The target was the 16S rRNA (guanine(966)-N(2))-methyltransferase RsmD from Bacillota.

Target sequence: MRVIGGEAKRCRLATLKGKDLRPTSERVKEALFNILANRVPGSRFLDLFAGTGGIGIEALSRGAESAVFVERDPRAVKLIRENLERTGLSNRAQVYGRDVLSLLPYLARKKERFDLVYIDPPYQRGYEKKVLRLLAELDLLEAEGLVVVESSARELPPDKVHRLVLKRRERYGDTALSFYALEEEKVCE

Starting minibinder sequence: QEKIDYKKLWNKFSAEEKYNFIKIYWEAAGAEPPKIENEEELDFYTEDELKEIFEAIKKKYLR

Backbone model:
Amino acid sequence: MRVIGGEAKRCRLATLKGKDLRPTSERVKEALFNILANRVPGSRFLDLFAGTGGIGIEALSRGAESAVFVERDPRAVKLIRENLERTGLSNRAQVYGRDVLSLLPYLARKKERFDLVYIDPPYQRGYEKKVLRLLAELDLLEAEGLVVVESSARELPPDKVHRLVLKRRERYGDTALSFYALEEEKVCE
Amino acid sequence: QEKIDYKKLWNKFSAEEKYNFIKIYWEAAGAEPPKIENEEELDFYTEDELKEIFEAIKKKYLR
């Protein structure tokens, strides 16, 4: 729809016809970034199942140091790149036209680390739990990293997956945002 | 119906051939192919991704 805040605010984003016609996504995006607030500037942001890039682009506009976009559909990737050009944010973005489950191990092999991770998978495919497990098992999160899952309010992700523990959950109509952080590990010697 | 092991098939090709297959797949979807700067990325394609790539190649070159 459009960038809500930051340096690219008011910039309109292209969307796929017939795929991304949910009016509440701007409401959810605004609520998300109100909650994330001062975590966004300077952050390394990971947008999984990125669609046309609305979330990762908003993060960049609000001062994220960088954003990585992962989207399997080549048509959606084309629109992510167009939207990055429209907003002037391409130089802080990296776009992977890949499956999320395949790419996460690759990013871990490259020793990539992220402060903020957003997950908005296709509903009713069990991706939420699988991706959370990979993020918990792979060395992809900074120690104070936060993982956000967008899901149906009627099919909530678990309260804990491996070392990722639910810290907050918010409902906006039929959509839920669930926030996870790594469980603190006490190193006593 | 014979089930194809797409990862085994993929591993028979050179990196250059793999890049060309990826290019064909993306161009068939009307999109510019990605830049793959590190050949190790080619090792991380899933069976499902590879199936889609080879199906696009079959459609382009087979009768």

All structures and binding outcomes described here were estimated by computation, and none was measured.

The first candidate carried Phe44Tyr, and after this mutation the predicted affinity for the target was higher than that of the starting design. Phe44, in a binder loop, had rested against the target's Pro105 and Tyr106 while its backbone hydrogen bonded to the target's Arg98. Tyrosine did the same, keeping a flat ring that suited this proline and aromatic surface. The added hydroxyl had no evident partner, so the contacts did not explain the gain. This candidate became the parent.

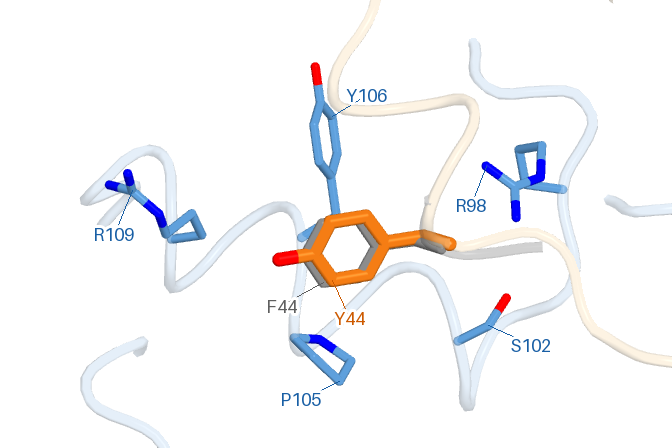
Phe44Tyr near the target's Arg98, Pro105 and Tyr106, with the old side chain in gray, the new one in orange and target residues in blue. Throughout, dashed lines are the polar contacts of just the one model drawn; only those that persist from model to model count as bonds in the text.

The Asp48Glu variant was predicted to bind about as tightly as the parent. Asp48, in the binder's fourth helix, had only grazed the target's Arg72, whereas the longer glutamate lay against it. The charge was unchanged and no salt bridge appeared, which may be why the extra reach counted for little. Asp48 stayed.

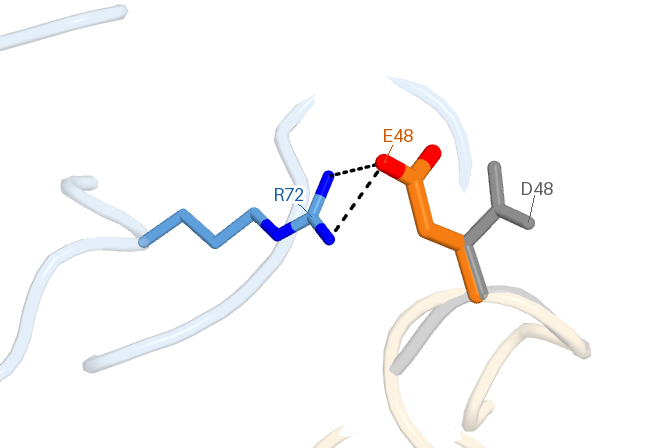
Asp48Glu beside the target's Arg72.

Ala29Gly greatly weakened the predicted interaction. Ala29, in the binder's second helix, had set its methyl group against the target's Pro74, and without it no reliable complex was obtained. Glycine offers no side chain to cover a proline ring and also tends to destabilize helices, so either effect could have contributed. The parent was kept.

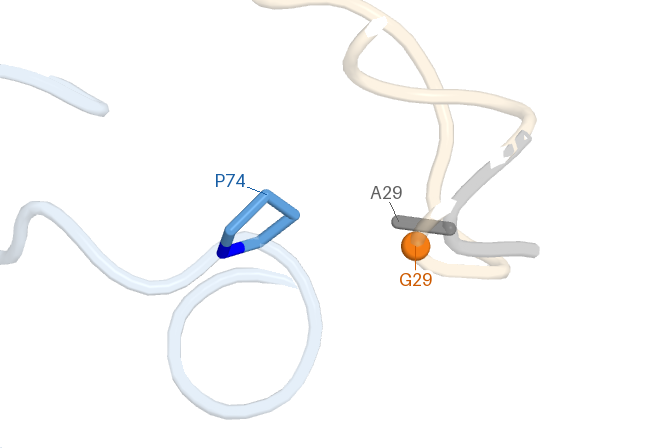
Ala29Gly next to the target's Pro74.

When Trp26Glu was introduced, the computed verdict for binding was severe impairment. Trp26, also in the second helix, had spread its indole over the target's Pro74, Val77 and Gly97. The variant could not be placed on the target with confidence. A short, charged side chain was probably a poor substitute for a broad ring on this nonpolar patch, and the mutation was dropped.

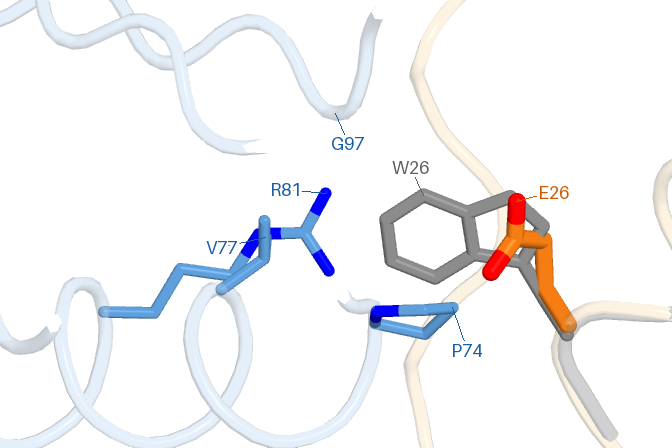
Trp26Glu, with the variant laid onto the parent's pose, near the target's Pro74, Val77, Arg81 and Gly97.

The Glu49Tyr variant was a worse predicted binder than the parent. From the fourth helix, Glu49 had formed a salt bridge with the target's Arg98, hydrogen bonded to Ser102 and the backbone of Asp99, and leaned on Asp99. Tyrosine still touched Asp99 but otherwise turned to the target's Arg72, lying against it and hydrogen bonding to its backbone.

Elsewhere, the binder's Asp48 gained a salt bridge with the target's Arg72 and a hydrogen bond to Tyr127, while the binder's Tyr44 met the target's Ser102 but lost its backbone bond to Arg98. The new contacts apparently did not make up for the network around the carboxylate, and Glu49 was retained.

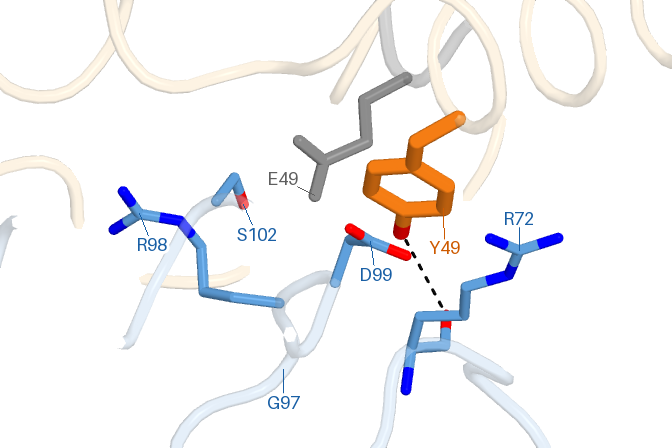
Glu49Tyr among the target's Arg72, Arg98, Asp99 and Ser102.

After Tyr25Trp, the predicted affinity was far lower. Tyr25, in the second helix, had been another of the side chains gathered around the target's Pro74. Tryptophan kept the aromatic character but yielded no trustworthy binding geometry, suggesting that its larger ring system did not fit the available space. The parent was unchanged.

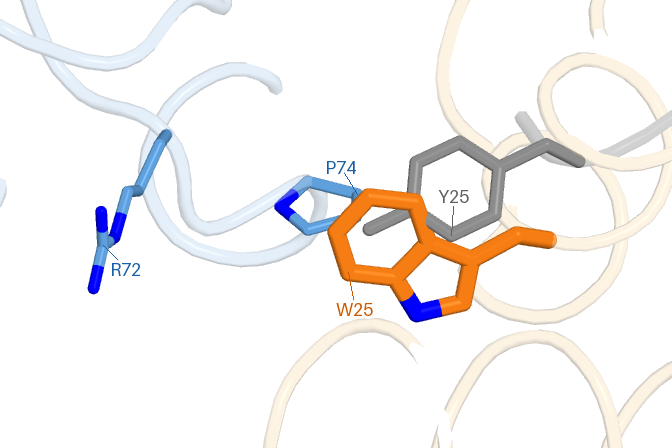
Tyr25Trp near the target's Arg72 and Pro74.

The Tyr44Trp variant bound less tightly than the parent in the model. The indole lay against the target's Arg98 and Tyr106, but the contact with Pro105 and the backbone hydrogen bond to Arg98 were gone. The binder's Glu41 also lost its salt bridge with the target's Arg98 and its contact with Tyr106, and the binder's Glu49 no longer hydrogen bonded to Ser102. The bulkier ring seemed to unsettle its neighbors, and it was not adopted.

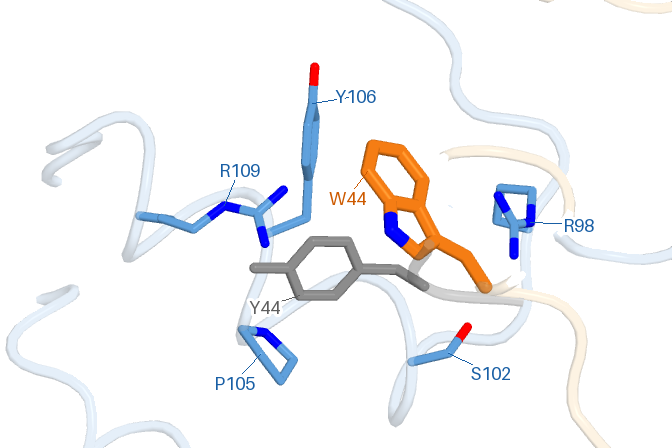
Tyr44Trp beside the target's Arg98, Pro105 and Tyr106.

Tyr45Ser weakened the predicted interaction. Tyr45, in the loop before the binder's fourth helix, had rested on the target's Arg98. Serine instead hydrogen bonded to the target's Ser102 through its side chain and backbone, and the surrounding contacts shifted. The backbones of the binder's Glu41 and Asp43 now bonded to Arg98, and Asp43 paired with the target's Arg109. However, Glu41 lost its salt bridge with Arg98, and the binder's Tyr44 lost its backbone bond to Arg98 and its contact with Pro105. The Tyr45 ring may have helped hold the arginine and the loop in register, and it stayed.

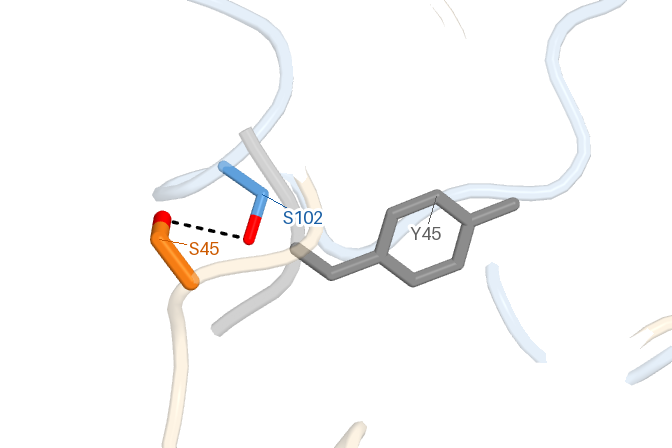
Tyr45Ser near the target's Ser102, with the old binder laid onto the new pose.

With Glu49Val, the computed verdict was a large impairment of binding. No dependable complex emerged to compare with the parent's. Valine is short and nonpolar, and its side chain could supply neither the charge for the target's Arg98 nor the hydrogen bonds to Asp99 and Ser102. Together with the tyrosine result, this pointed to a need for the carboxylate, and Glu49 again remained.

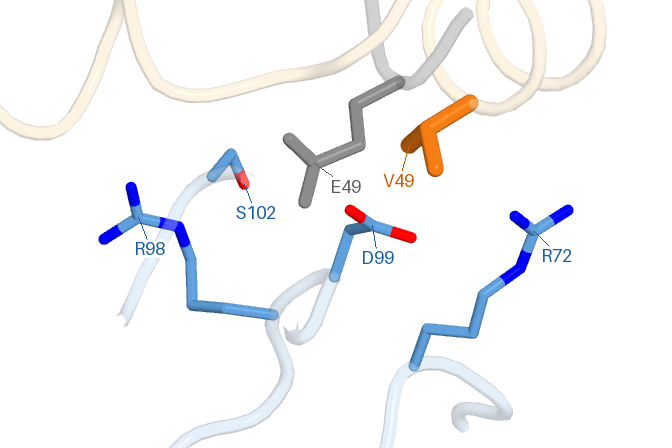
Glu49Val near the target's Arg72, Arg98, Asp99 and Ser102.

The Tyr44Glu variant was expected to be a worse binder than the parent. Glutamate preserved the backbone hydrogen bond to the target's Arg98 and formed a salt bridge with Arg109, but gave up the packing on Pro105 and Tyr106. The binder's Glu40 lost its own salt bridge with Arg109, and its Glu41 lost hold of Arg98 and Tyr106. The new ion pair thus appeared merely to replace an existing one at the cost of the ring, so it was set aside.

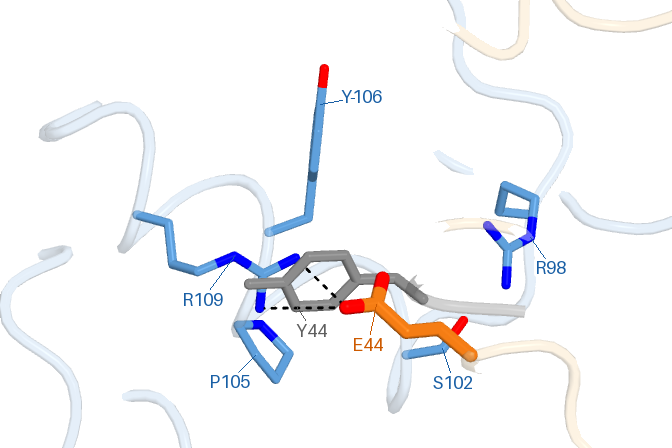
Tyr44Glu among the target's Arg98, Pro105, Tyr106 and Arg109.

After Tyr44His, the modelled affinity was lower. Histidine kept only the backbone hydrogen bond to the target's Arg98, and the binder's Glu40 and Glu41 suffered the same losses as with glutamate. The smaller, more polar ring did not settle on the target's Pro105 and Tyr106. Across the variants at this position, a six-membered aromatic ring seemed the best match, since only phenylalanine and tyrosine covered that whole surface. Tyr44 was kept.

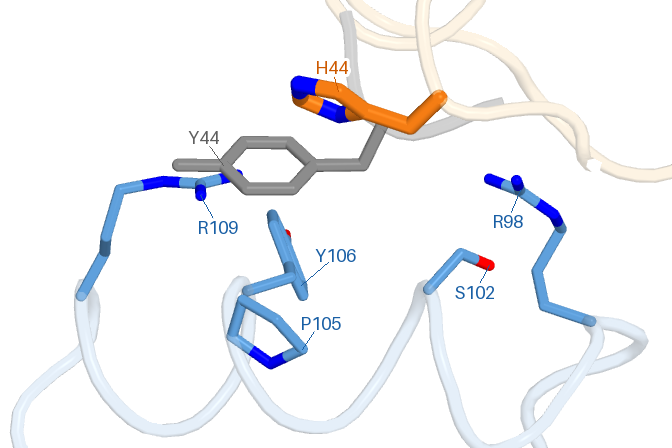
Tyr44His near the target's Arg98, Pro105 and Tyr106.

The Ala29Ile variant was predicted to bind less tightly than the parent. Isoleucine maintained the contact with the target's Pro74 and extended to Arg75, so no lost contact accounted for the decline. Its branched bulk may have crowded a close approach between the helices. With glycine also disfavored, a methyl group looked like the appropriate size, and Ala29 remained.

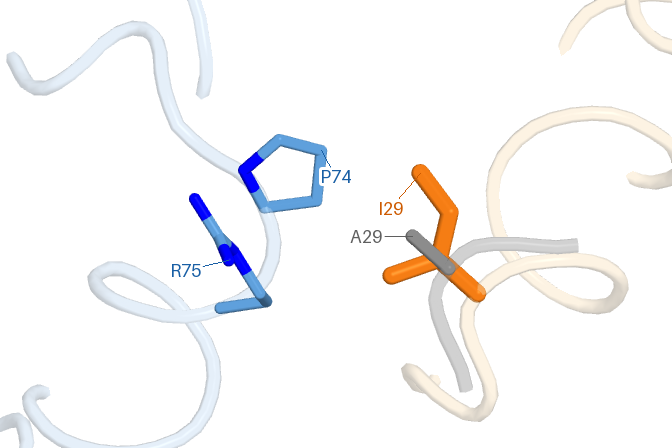
Ala29Ile against the target's Pro74 and Arg75.

Tyr25Phe left the predicted interaction essentially unchanged. Phenylalanine sat on the target's Pro74 as tyrosine had, and farther away the binder's Glu40 came to rest against the target's Arg109. The hydroxyl therefore seemed dispensable, while the earlier tryptophan result suggested that ring size mattered. Without a clear gain, the parent kept Tyr25.

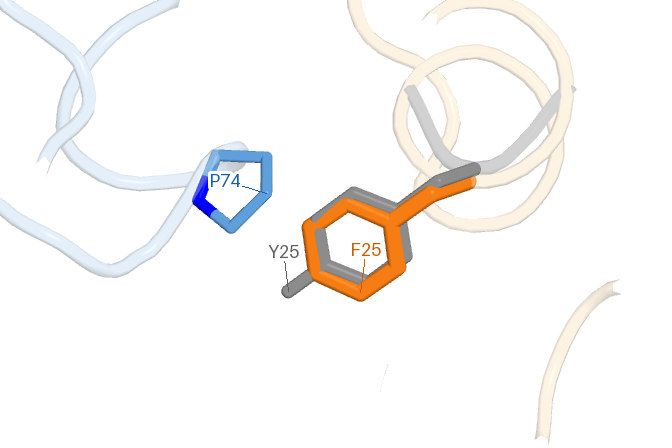
Tyr25Phe against the target's Pro74.

When Ala31Val was introduced, the computed verdict for binding was improvement. Ala31, in the loop after the binder's second helix, had touched only the target's Pro74. Valine held that contact and also reached Lys78, whose side chain has a nonpolar stretch well suited to packing. The added methyl groups probably filled a small gap there. This candidate became the parent, now carrying Phe44Tyr/Ala31Val.

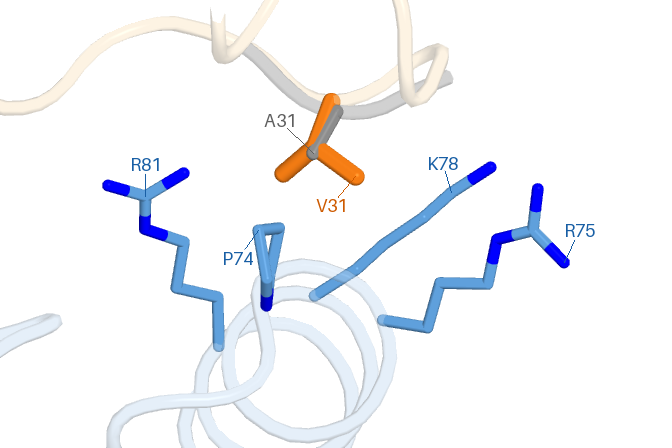
Ala31Val near the target's Pro74 and Lys78.

The Glu37Asp variant was about as good a predicted binder as the parent. Neither side chain at this binder loop position made a lasting contact with the target. Shortening an acid that lay away from the interface would be expected to matter little, and the mutation was not carried forward.

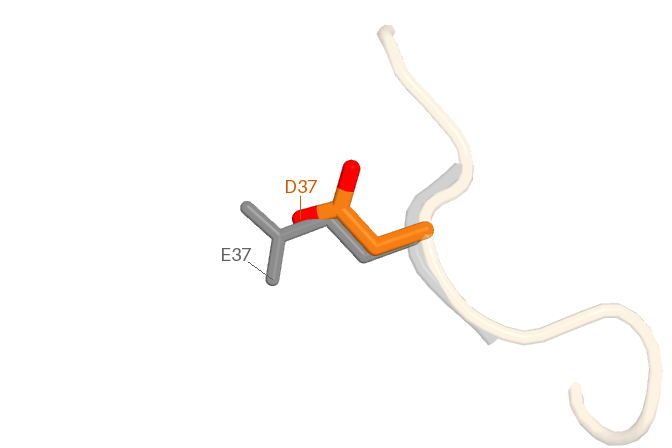
Glu37Asp, with no target residue close enough to be drawn.

After Val31Leu, the predicted affinity fell sharply. Valine had nestled against the target's Pro74 and Lys78, but with leucine the position of the binder became uncertain. Leucine is longer and branches farther from the backbone, so it may have overfilled a space that alanine underfilled. Val31 stayed.

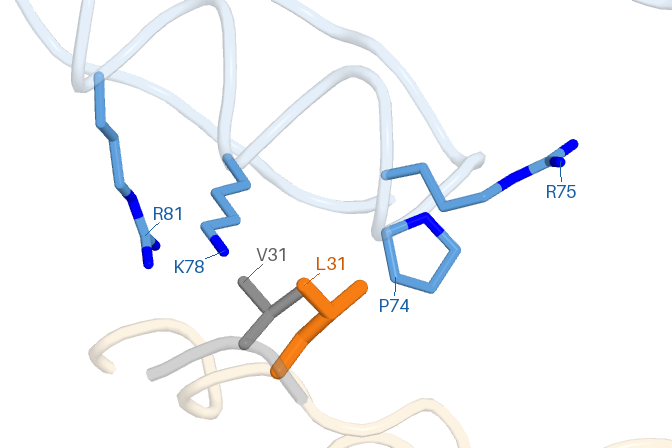
Val31Leu near the target's Pro74 and Lys78.

The Asn38Asp variant was predicted to bind more tightly than the parent. Asn38, in the loop before the binder's third helix, had only brushed the target's Tyr106. Aspartate lay against that tyrosine, hydrogen bonded to it and formed a salt bridge with the target's Lys110. Because the two side chains are nearly the same shape, the gain most likely came from placing a negative charge beside a lysine and a hydrogen bond donor. The mutation was kept.

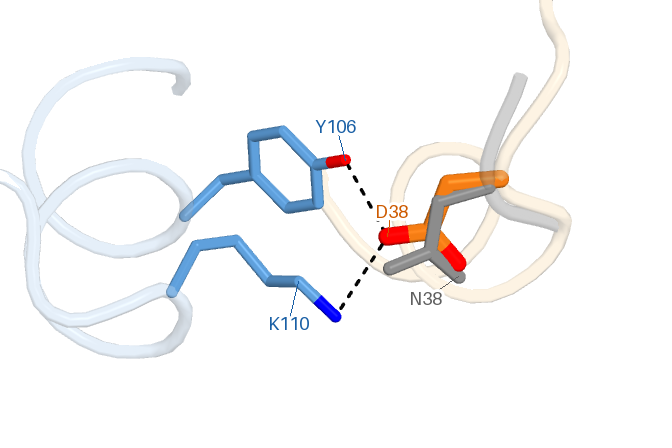
Asn38Asp beside the target's Tyr106 and Lys110.

The best design overall was Phe44Tyr/Ala31Val/Asn38Asp. It had a confidently modelled interface and was predicted to bind far better than the starting design.

Final sequence: QEKIDYKKLWNKFSAEEKYNFIKIYWEAAGVEPPKIEDEEELDYYTEDELKEIFEAIKKKYLR

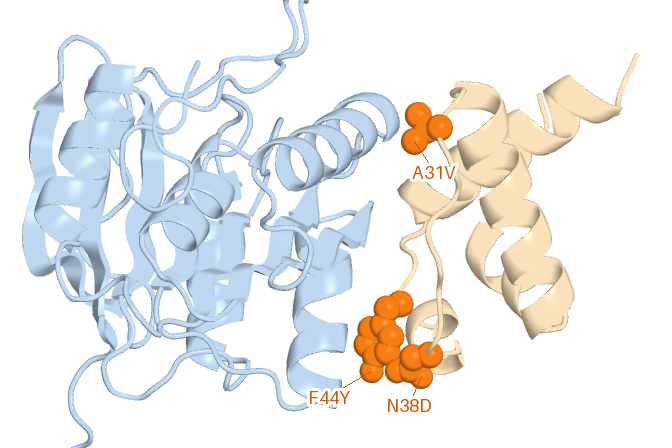
The whole final complex, with the target in pale blue, the binder in pale orange and the side chains that differ from the start as orange spheres.

Around the target's Pro74, the predictions favored closely fitted nonpolar side chains on the binder: tyrosine or phenylalanine at 25, tryptophan at 26 reaching Val77 and Gly97, alanine at 29, and valine at 31 reaching Lys78. Around the target's Arg98, Ser102, Pro105 and Tyr106, they favored tyrosine at binder positions 44 and 45 and glutamate at 49. Acidic binder residues matched the target's basic side chains, with Asp38 paired to Lys110, Glu40 to Arg109 and Lys110, Glu41 and Glu49 to Arg98, and Glu52 to Arg72, although only 38 and 49 of these were varied. Either acid was tolerated at binder positions 37 and 48.

The predictions argued against extra bulk at binder positions 25, 29, 31 and 44, against stripping away the packing at 26, 29, 44 or 45, and against removing the carboxylate at 49. New polar contacts were favored where they added to the existing interface, as at 38, and disfavored where they came at the expense of ring packing or the network around the target's Arg98.